Researcher: Let's start with the two chains. What are the target and the starting binder?

Modeller: The target is a methyltransferase type 11 domain-containing protein from Candidatus Acetothermia bacterium, possibly one domain of it: MSYYGRASARLYSLLIDPLLRKLRERITSLCIAEGVTAALDIACATGAQCRSLHSAGIRSTGIDLAPEMIAAARRISPPEIEYLIGSALELPFPDGTFPGAILSLCLHEHPFIEQDRMVAEAVRVTRPGGAVIVAEYSPPRRPRPEWWLINAIERVAGKEHFRNFRKFVRAGGIVRFEPLLPSIGRRVPIFGGGVTILVARVPKRAA
The binder is a nanobody of 113 residues, and this is the first parent: DVQLVESGGGLVQPGGSLRLSCAASESTFSIYYMAWYRQGPGEQRELVAVISSSGVTFYADSVKGRFTISRDNAKNMVYLLMSNLRPEDTAVYYCNRPNHGPWGQGTQVTVSS

Predicted structure:
Amino acid sequence: MSYYGRASARLYSLLIDPLLRKLRERITSLCIAEGVTAALDIACATGAQCRSLHSAGIRSTGIDLAPEMIAAARRISPPEIEYLIGSALELPFPDGTFPGAILSLCLHEHPFIEQDRMVAEAVRVTRPGGAVIVAEYSPPRRPRPEWWLINAIERVAGKEHFRNFRKFVRAGGIVRFEPLLPSIGRRVPIFGGGVTILVARVPKRAA
Amino acid sequence: DVQLVESGGGLVQPGGSLRLSCAASESTFSIYYMAWYRQGPGEQRELVAVISSSGVTFYADSVKGRFTISRDNAKNMVYLLMSNLRPEDTAVYYCNRPNHGPWGQGTQVTVSS
Repeated sequence: MSYYGRASARLYSLLIDPLLRKLRERITSLCIAEGVTAALDIACATGAQCRSLHSAGIRSTGIDLAPEMIAAARRISPPEIEYLIGSALELPFPDGTFPGAILSLCLHEHPFIEQDRMVAEAVRVTRPGGAVIVAEYSPPRRPRPEWWLINAIERVAGKEHFRNFRKFVRAGGIVRFEPLLPSIGRRVPIFGGGVTILVARVPKRAA
Repeated sequence: DVQLVESGGGLVQPGGSLRLSCAASESTFSIYYMAWYRQGPGEQRELVAVISSSGVTFYADSVKGRFTISRDNAKNMVYLLMSNLRPEDTAVYYCNRPNHGPWGQGTQVTVSS
């Protein structure tokens, strides 16, 4: 590993991973508070959110398009966690399969039309009365140190990545998804307001 | 099998404070989320507070700013510090892993009007 690789890994483990852990644990706690007993993590990567849910007694399923991410997730996760390779644009589950569905820091990477489809799919696979949880960037009115760290992380991820981040933020960030979600019961700021967690409830069917 | 023993309840005047304790017998306690719940007379059990294995906390709106959940992983203990108590806080308080049974006996907190 190069000198820059070692320095980047140490900076990541000291600064970035604790922030992501706090987000994952806040999402898990919201699932507990909403009575979510099983959840789908969409764009689960290596399964960190799924493992957090598992440690809280929530049966977790992860899905990601990247086979290498799923392979890593299976290798480092308890065998009870189910992982699938699949697209968030057309989730391979029937309507209403899950008590909860999670989209965490994954939407800003996609074109807006794909973002809308991903949210629609998360709602579709969530059962009536279940919870859809979306966490995304929300540009703070008064920037705090956490916001500048977020900007730095996105900048070092690459030019295209940073352009997508900036485009997403200029369009209002997470606020863009509020009209696409059913009844929003909670808006939870984290990292000084640089990220917001929306908790939406899918309506129960009318008798 | 995990054994959870709640203690520290009692009778207190409005505005008073109590510190509840939850002792766990399981050696892997430190990897689990822990939570306090309460059940008032004729009511369903409701979540009060959650703490992650790393100390990240969440509170029900009715207790936010008045109650503090904490844990000591070395001692396998979870605590609930209750301040500025109100008559509506009267309940049996239970400690458990979220989405896990069975429940212990709980500890009674009574706030006299």
Residues are numbered straight along each chain, not by an antibody scheme. Every structure and every effect on binding discussed here is computed; none has been measured.

Researcher: Where does the parent sit on the target?

Modeller: It is modelled mainly against two helical stretches of the target, R21 to A33 and R51 to A56, plus nearby loop residues such as G57. The surface is mixed: I32, L30 and A33 are greasy, while E25, R26 and K22 carry charge. On the binder, CDR1 contributes Y33, CDR2 contributes V50, S52, S54, V56, T57 and F58, and CDR3 contributes P98 and N99. L47, from the framework, rests against the target's I32 and A33.

Researcher: The first candidate carries two changes, T57W in CDR2 and P98S in CDR3. Could you give me your best estimate of whether the pair strengthens, weakens or preserves binding?

Modeller: Weakens it, by a large margin in the predictions, so the parent stays. In the parent, T57 uses its backbone to hydrogen-bond the target's R26, and P98 sits against the target's I32. The model offers no dependable placement for W57 or S98. Tryptophan is far bulkier than threonine, and serine is more polar than proline beside an isoleucine; either could plausibly hurt, and the pair doesn't say which does.

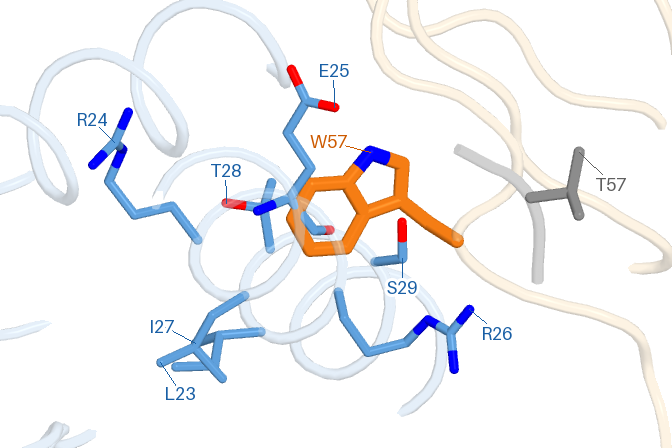
Close-up of T57W laid onto the earlier design's pose, with the old side chain in gray, the new one in orange and target residues, including E25, R26 and S29, in blue. Each close-up shows one of several predicted models, with close polar atoms joined by dashes; a bond that most other predictions lack is treated as absent in the text.

Researcher: Next is I31V, a single change in CDR1. Is that candidate worse at binding the target than the parent?

Modeller: No, it is predicted to be equivalent, and the parent is kept. I31 has only a marginal contact with the target's S55, and V31 has the same. Swapping one small greasy side chain for a slightly smaller one probably matters little where so little is touched.

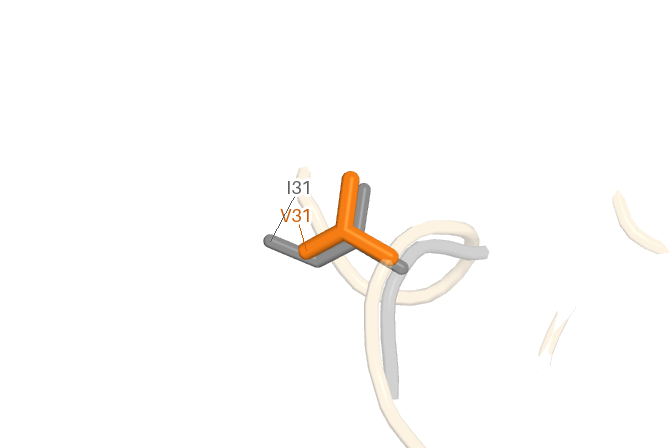
Close-up of I31V, where no target residue is close enough to be drawn.

Researcher: Now I31L together with N99D in CDR3. Does the pair push affinity up or down?

Modeller: Down, and steeply, as modelled; the parent stands. N99 starts with its side chain hydrogen-bonded to the backbone of the target's A56, and it also lies against G57. Neither L31 nor D99 gets a trustworthy position in the model. Aspartate brings a negative charge where a neutral amide had fitted, which may be the problem, but L31 came along with it and the two can't be separated.

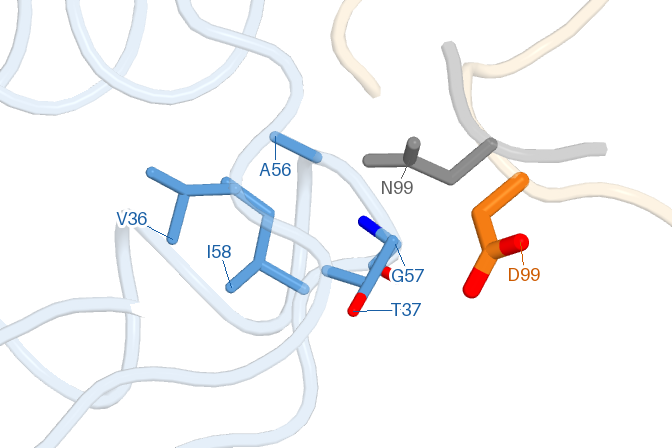
Close-up of N99D, with target residues V36, T37, A56, G57 and I58.

Researcher: The next candidate is Y33K, alone. Does it weaken or strengthen the association with the target?

Modeller: Weakens it, and the predicted loss is large, so the parent is unchanged. Y33 is the busiest residue in the interface. It touches the target's E25, T28, I32, S55 and A56, hydrogen-bonds to the target's S52, and pairs backbone to backbone with S55. For K33 the model finds no pose worth trusting. Lysine could in principle meet E25's charge, but it has no aromatic ring to cover the rest of that surface, which is a likely reason for the drop.

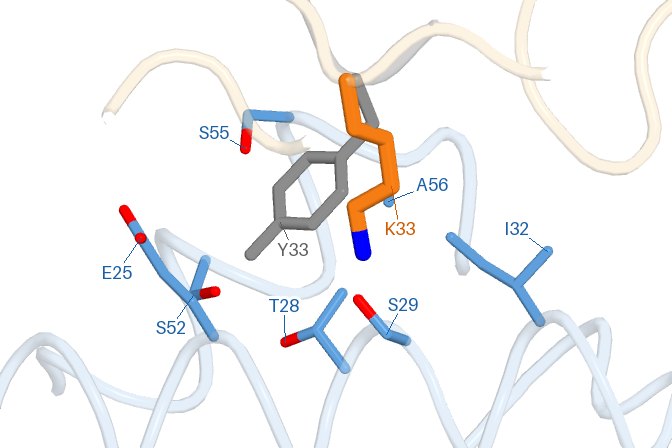
Close-up of Y33K laid onto the earlier design's pose, with target residues including E25, I32, S52 and S55.

Researcher: Then S52N in CDR2 with N99I in CDR3. Is this pair an upgrade?

Modeller: No, a downgrade, and a large one by prediction; the parent remains. The binder's S52 hydrogen-bonds to the target's E25 and lies against it, while N99 holds the backbone of A56. The contacts of N52 and I99 can't be read with any certainty. Isoleucine can't make a side-chain hydrogen bond, so losing the one to A56 may contribute, though the share owed to S52N is unknown.

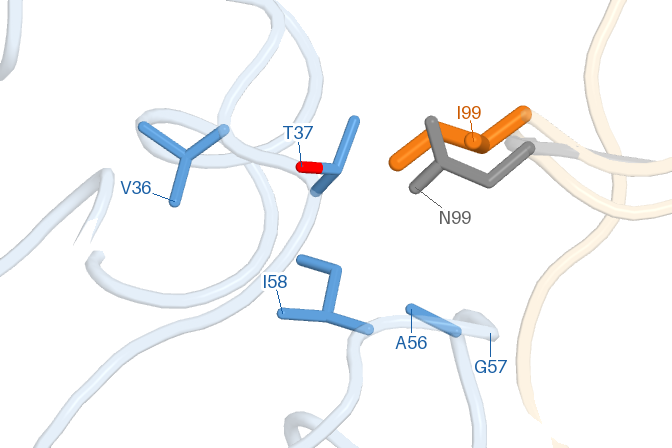
Close-up of N99I, with target residues V36, T37, A56, G57 and I58.

Researcher: Y33 comes up again, this time as Y33V, alongside P98R. Is predicted binding lower or higher after these two?

Modeller: Lower, by a wide margin, and the parent is kept. Y33 has the broad set of contacts already described, and P98 covers the target's I32. The model can't settle either V33 or R98 against the target. Valine is too small to span what the tyrosine reaches, and arginine puts charge beside a greasy residue. Both are plausible causes, and the pair leaves them tangled.

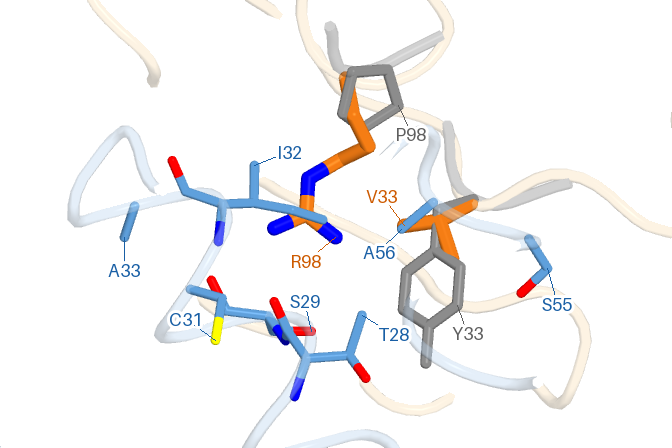
Close-up of Y33V and P98R laid onto the earlier design's pose, with target residues including T28, I32, S55 and A56.

Researcher: The next candidate joins I31R in CDR1 with V56I in CDR2. What's your best estimate: stronger, weaker or preserved?

Modeller: Preserved, by this estimate, so there is no reason to replace the parent. R31 still has only a slight contact with the target's S55, as I31 did. V56 rests on the target's K22 and E25, and I56 keeps E25 but not K22. One greasy side chain has replaced another at 56, and 31 remains at the margin, which fits a flat result.

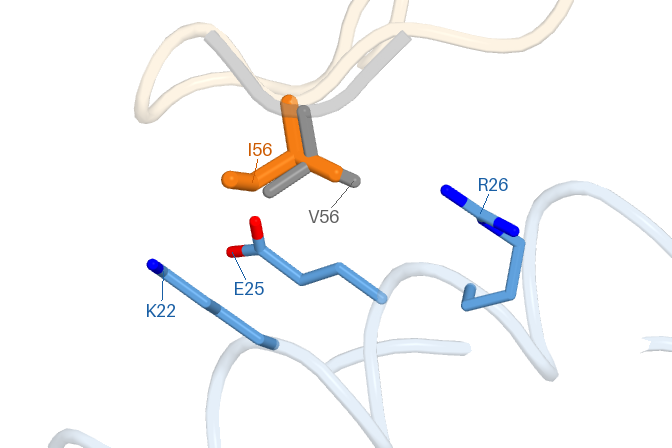
Close-up of V56I, with target residues K22, E25 and R26.

Researcher: What about F58A, on its own in CDR2? Is it worse than the parent?

Modeller: Yes, far worse in the predictions, and the parent holds. F58 lays its ring against the target's S29, L30 and A33. With A58 the model no longer gives a clear picture of the contacts. Alanine is much smaller, so the likeliest reading is that a good deal of greasy contact goes missing.

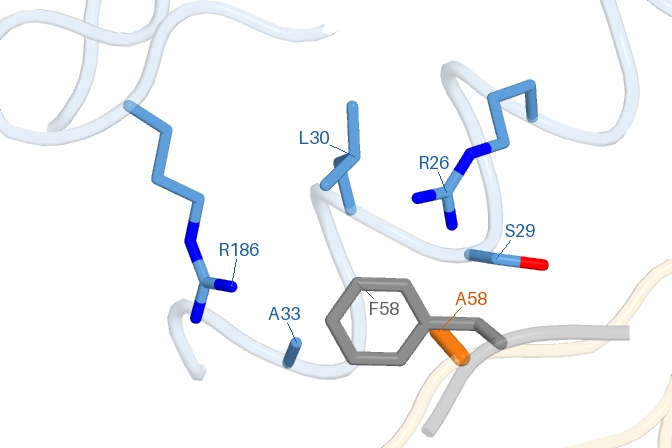
Close-up of F58A, with target residues R26, S29, L30, A33 and R186.

Researcher: Now Y32F in CDR1 plus V50A in CDR2. Up or down?

Modeller: Down, according to the model, though less drastically than F58A; the parent stays. F32 settles against the target's S55, which Y32 only grazes. A50, however, has no lasting contact, where V50 had covered I32. Around them, Y33's side chain trades its hydrogen bond to the target's S52 for one to the backbone of E25, and F58 loses L30. The shorter side chain at 50 may explain the loss, but the changes came together.

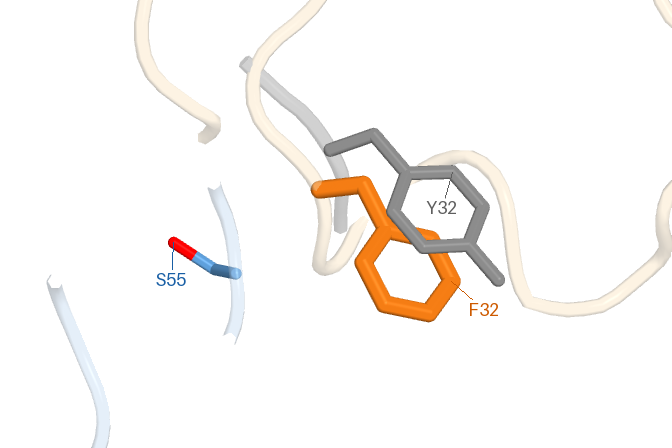
Close-up of Y32F, with target residue S55.

Researcher: Position 31 returns with I31Y as the only change. Does it weaken or strengthen the association?

Modeller: Strengthens it, by prediction, and I31Y goes into the parent. I31 was at the edge of the interface, just reaching the target's S55. Y31 lies against both H54 and S55 and hydrogen-bonds to H54. A larger, aromatic side chain with a polar group probably lets this position take a real part in binding.

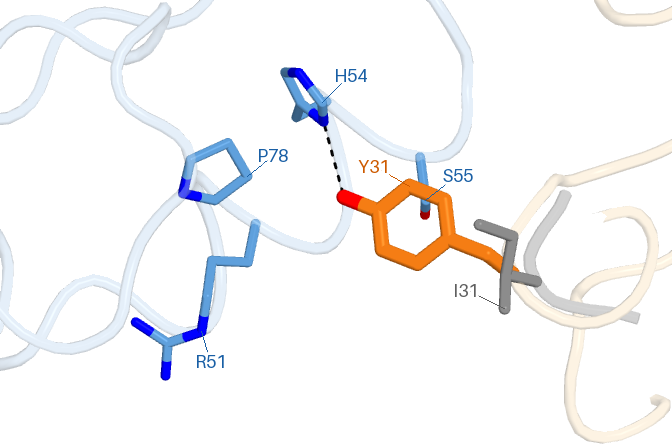
Close-up of I31Y, with target residues R51, H54, S55 and P78.

Researcher: With Y31 in the parent, the next candidate is V56G. Is it an upgrade?

Modeller: Yes, a predicted upgrade, and G56 is carried forward. In this parent V56 rests against the target's E25, and G56 has only a faint contact there. The contacts alone don't explain a gain from losing a side chain. One possible reason is that a greasy valine earns little beside a charged glutamate, which would also fit V56I making no difference.

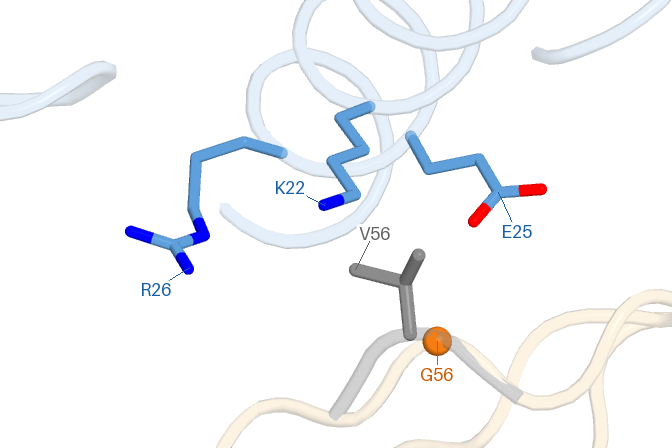
Close-up of V56G, with target residues K22, E25 and R26.

Researcher: Y31T now tests the new tyrosine. Is modelled binding higher or lower after it?

Modeller: Lower, so Y31 stays in the parent. T31 gives up the contacts with the target's H54, including the hydrogen bond, and keeps only a hydrogen bond from its own backbone to S55. Y33 also loses its contact with I32. Threonine is small and has no ring, which probably leaves H54 uncovered.

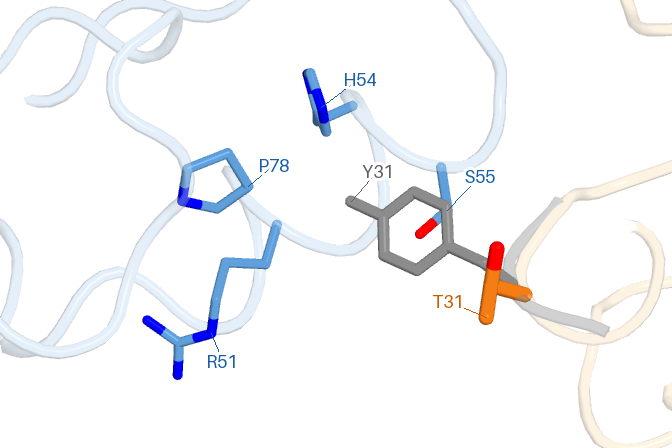
Close-up of Y31T, with target residues R51, H54, S55 and P78.

Researcher: P98 has so far changed only in company. Here P98T is alone. Stronger, weaker or preserved?

Modeller: Weaker, and by a lot in this estimate; the parent is retained. Yet T98 still touches the target's I32, and its side chain gains a hydrogen bond to the backbone of A56. The visible cost is that N99 no longer rests against G57. That seems too little to account for so large a drop, so the contacts leave this one partly unexplained.

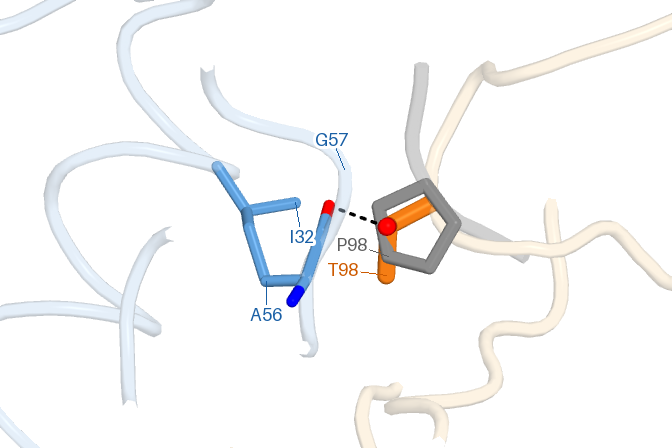
Close-up of P98T, with target residues I32, A56 and G57.

Researcher: F58E is next, again a single change. Is that candidate worse than the parent?

Modeller: Yes, far worse as predicted, and F58 is kept. In this parent F58 touches the target's R26, S29, L30 and A33. E58 forms a salt bridge with R26 and still meets S29, but it loses L30 and A33. The new charge pair apparently doesn't repay the lost greasy contact, in line with the result for F58A.

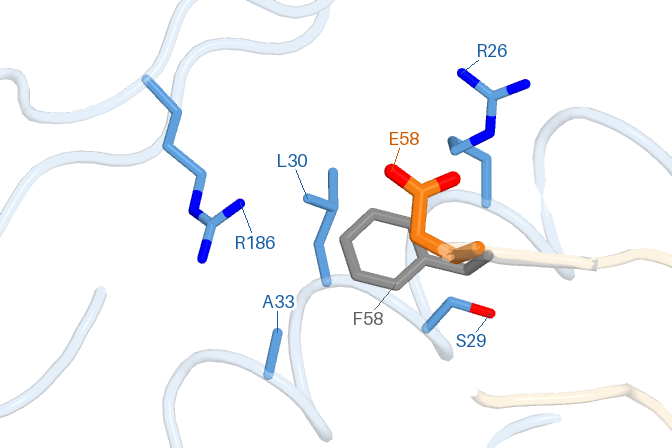
Close-up of F58E, with target residues R26, S29, L30, A33 and R186.

Researcher: The last candidate pairs Y32W in CDR1 with G56N in CDR2. Does it push affinity up or down?

Modeller: Up, by prediction, and both changes join the parent. Y32 only skimmed the target's S55, whereas W32 lies against H54 and S55. G56 had little to offer E25, whereas N56 hydrogen-bonds to it. Y33 also regains contact with E25. A bigger aromatic surface and a polar partner for a charged residue are both reasonable explanations, but the pair doesn't show how much each adds.

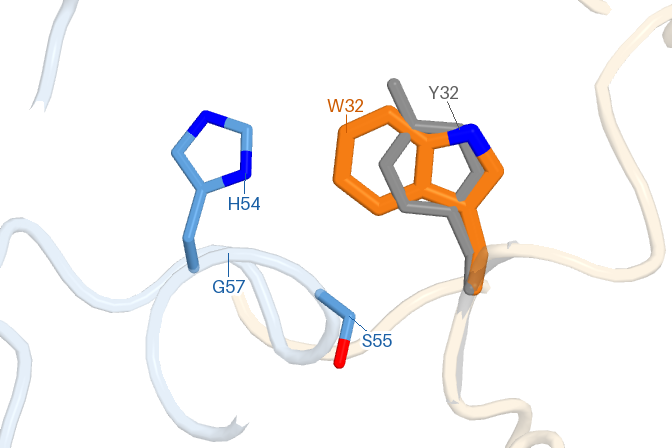
Close-up of Y32W, with target residues H54, S55 and G57.

Researcher: So which design finishes best?

Modeller: That last one. It differs from the starting binder by I31Y, Y32W and V56N, and it is predicted to bind far better than the start: DVQLVESGGGLVQPGGSLRLSCAASESTFSYWYMAWYRQGPGEQRELVAVISSSGNTFYADSVKGRFTISRDNAKNMVYLLMSNLRPEDTAVYYCNRPNHGPWGQGTQVTVSS

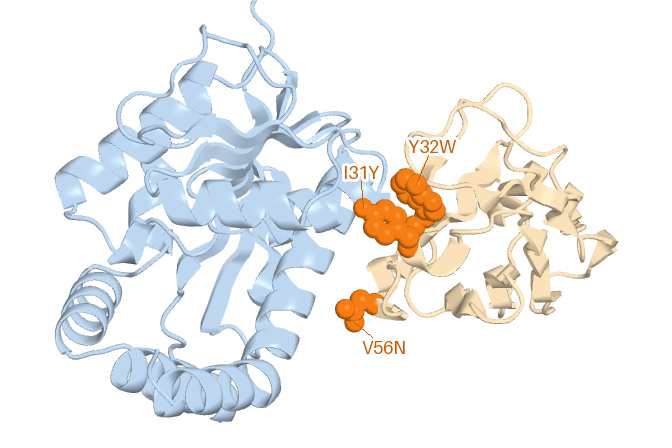
The whole final complex, with the target in pale blue, the binder in pale orange and the side chains that differ from the start as orange spheres.

Researcher: What does this target want from a binder, then?

Modeller: The predictions favor an aromatic CDR1. Y33 is central: lysine alone fails there, and valine fails in a pair. At 31, tyrosine is preferred because it reaches the target's H54 and S55; valine merely matches isoleucine, and threonine is worse than tyrosine. Tryptophan at 32 looks helpful, though it was only seen together with N56.

In CDR2, position 58 needs a large greasy ring against L30 and A33, since both alanine and glutamate cost a great deal. Position 56 faces E25 and doesn't need a greasy side chain: glycine improves on valine, and asparagine adds a hydrogen bond, with its own share of the gain unproven. V50 seems worth keeping for its contact with I32, but alanine there was tested only alongside Y32F.

In CDR3, P98 is best left alone. Threonine by itself is predicted to be very costly, and the serine and arginine versions failed in pairs. N99, which holds A56 through its side chain, is also safer kept, as are S52 and T57, although every change at those three came with another. S54 and L47 make contacts too, but neither was varied, so their importance is untested.

The main things to avoid are shrinking or charging the residues that cover the greasy patch around I32, L30 and A33, and assuming that a new salt bridge or hydrogen bond will make up for lost fit.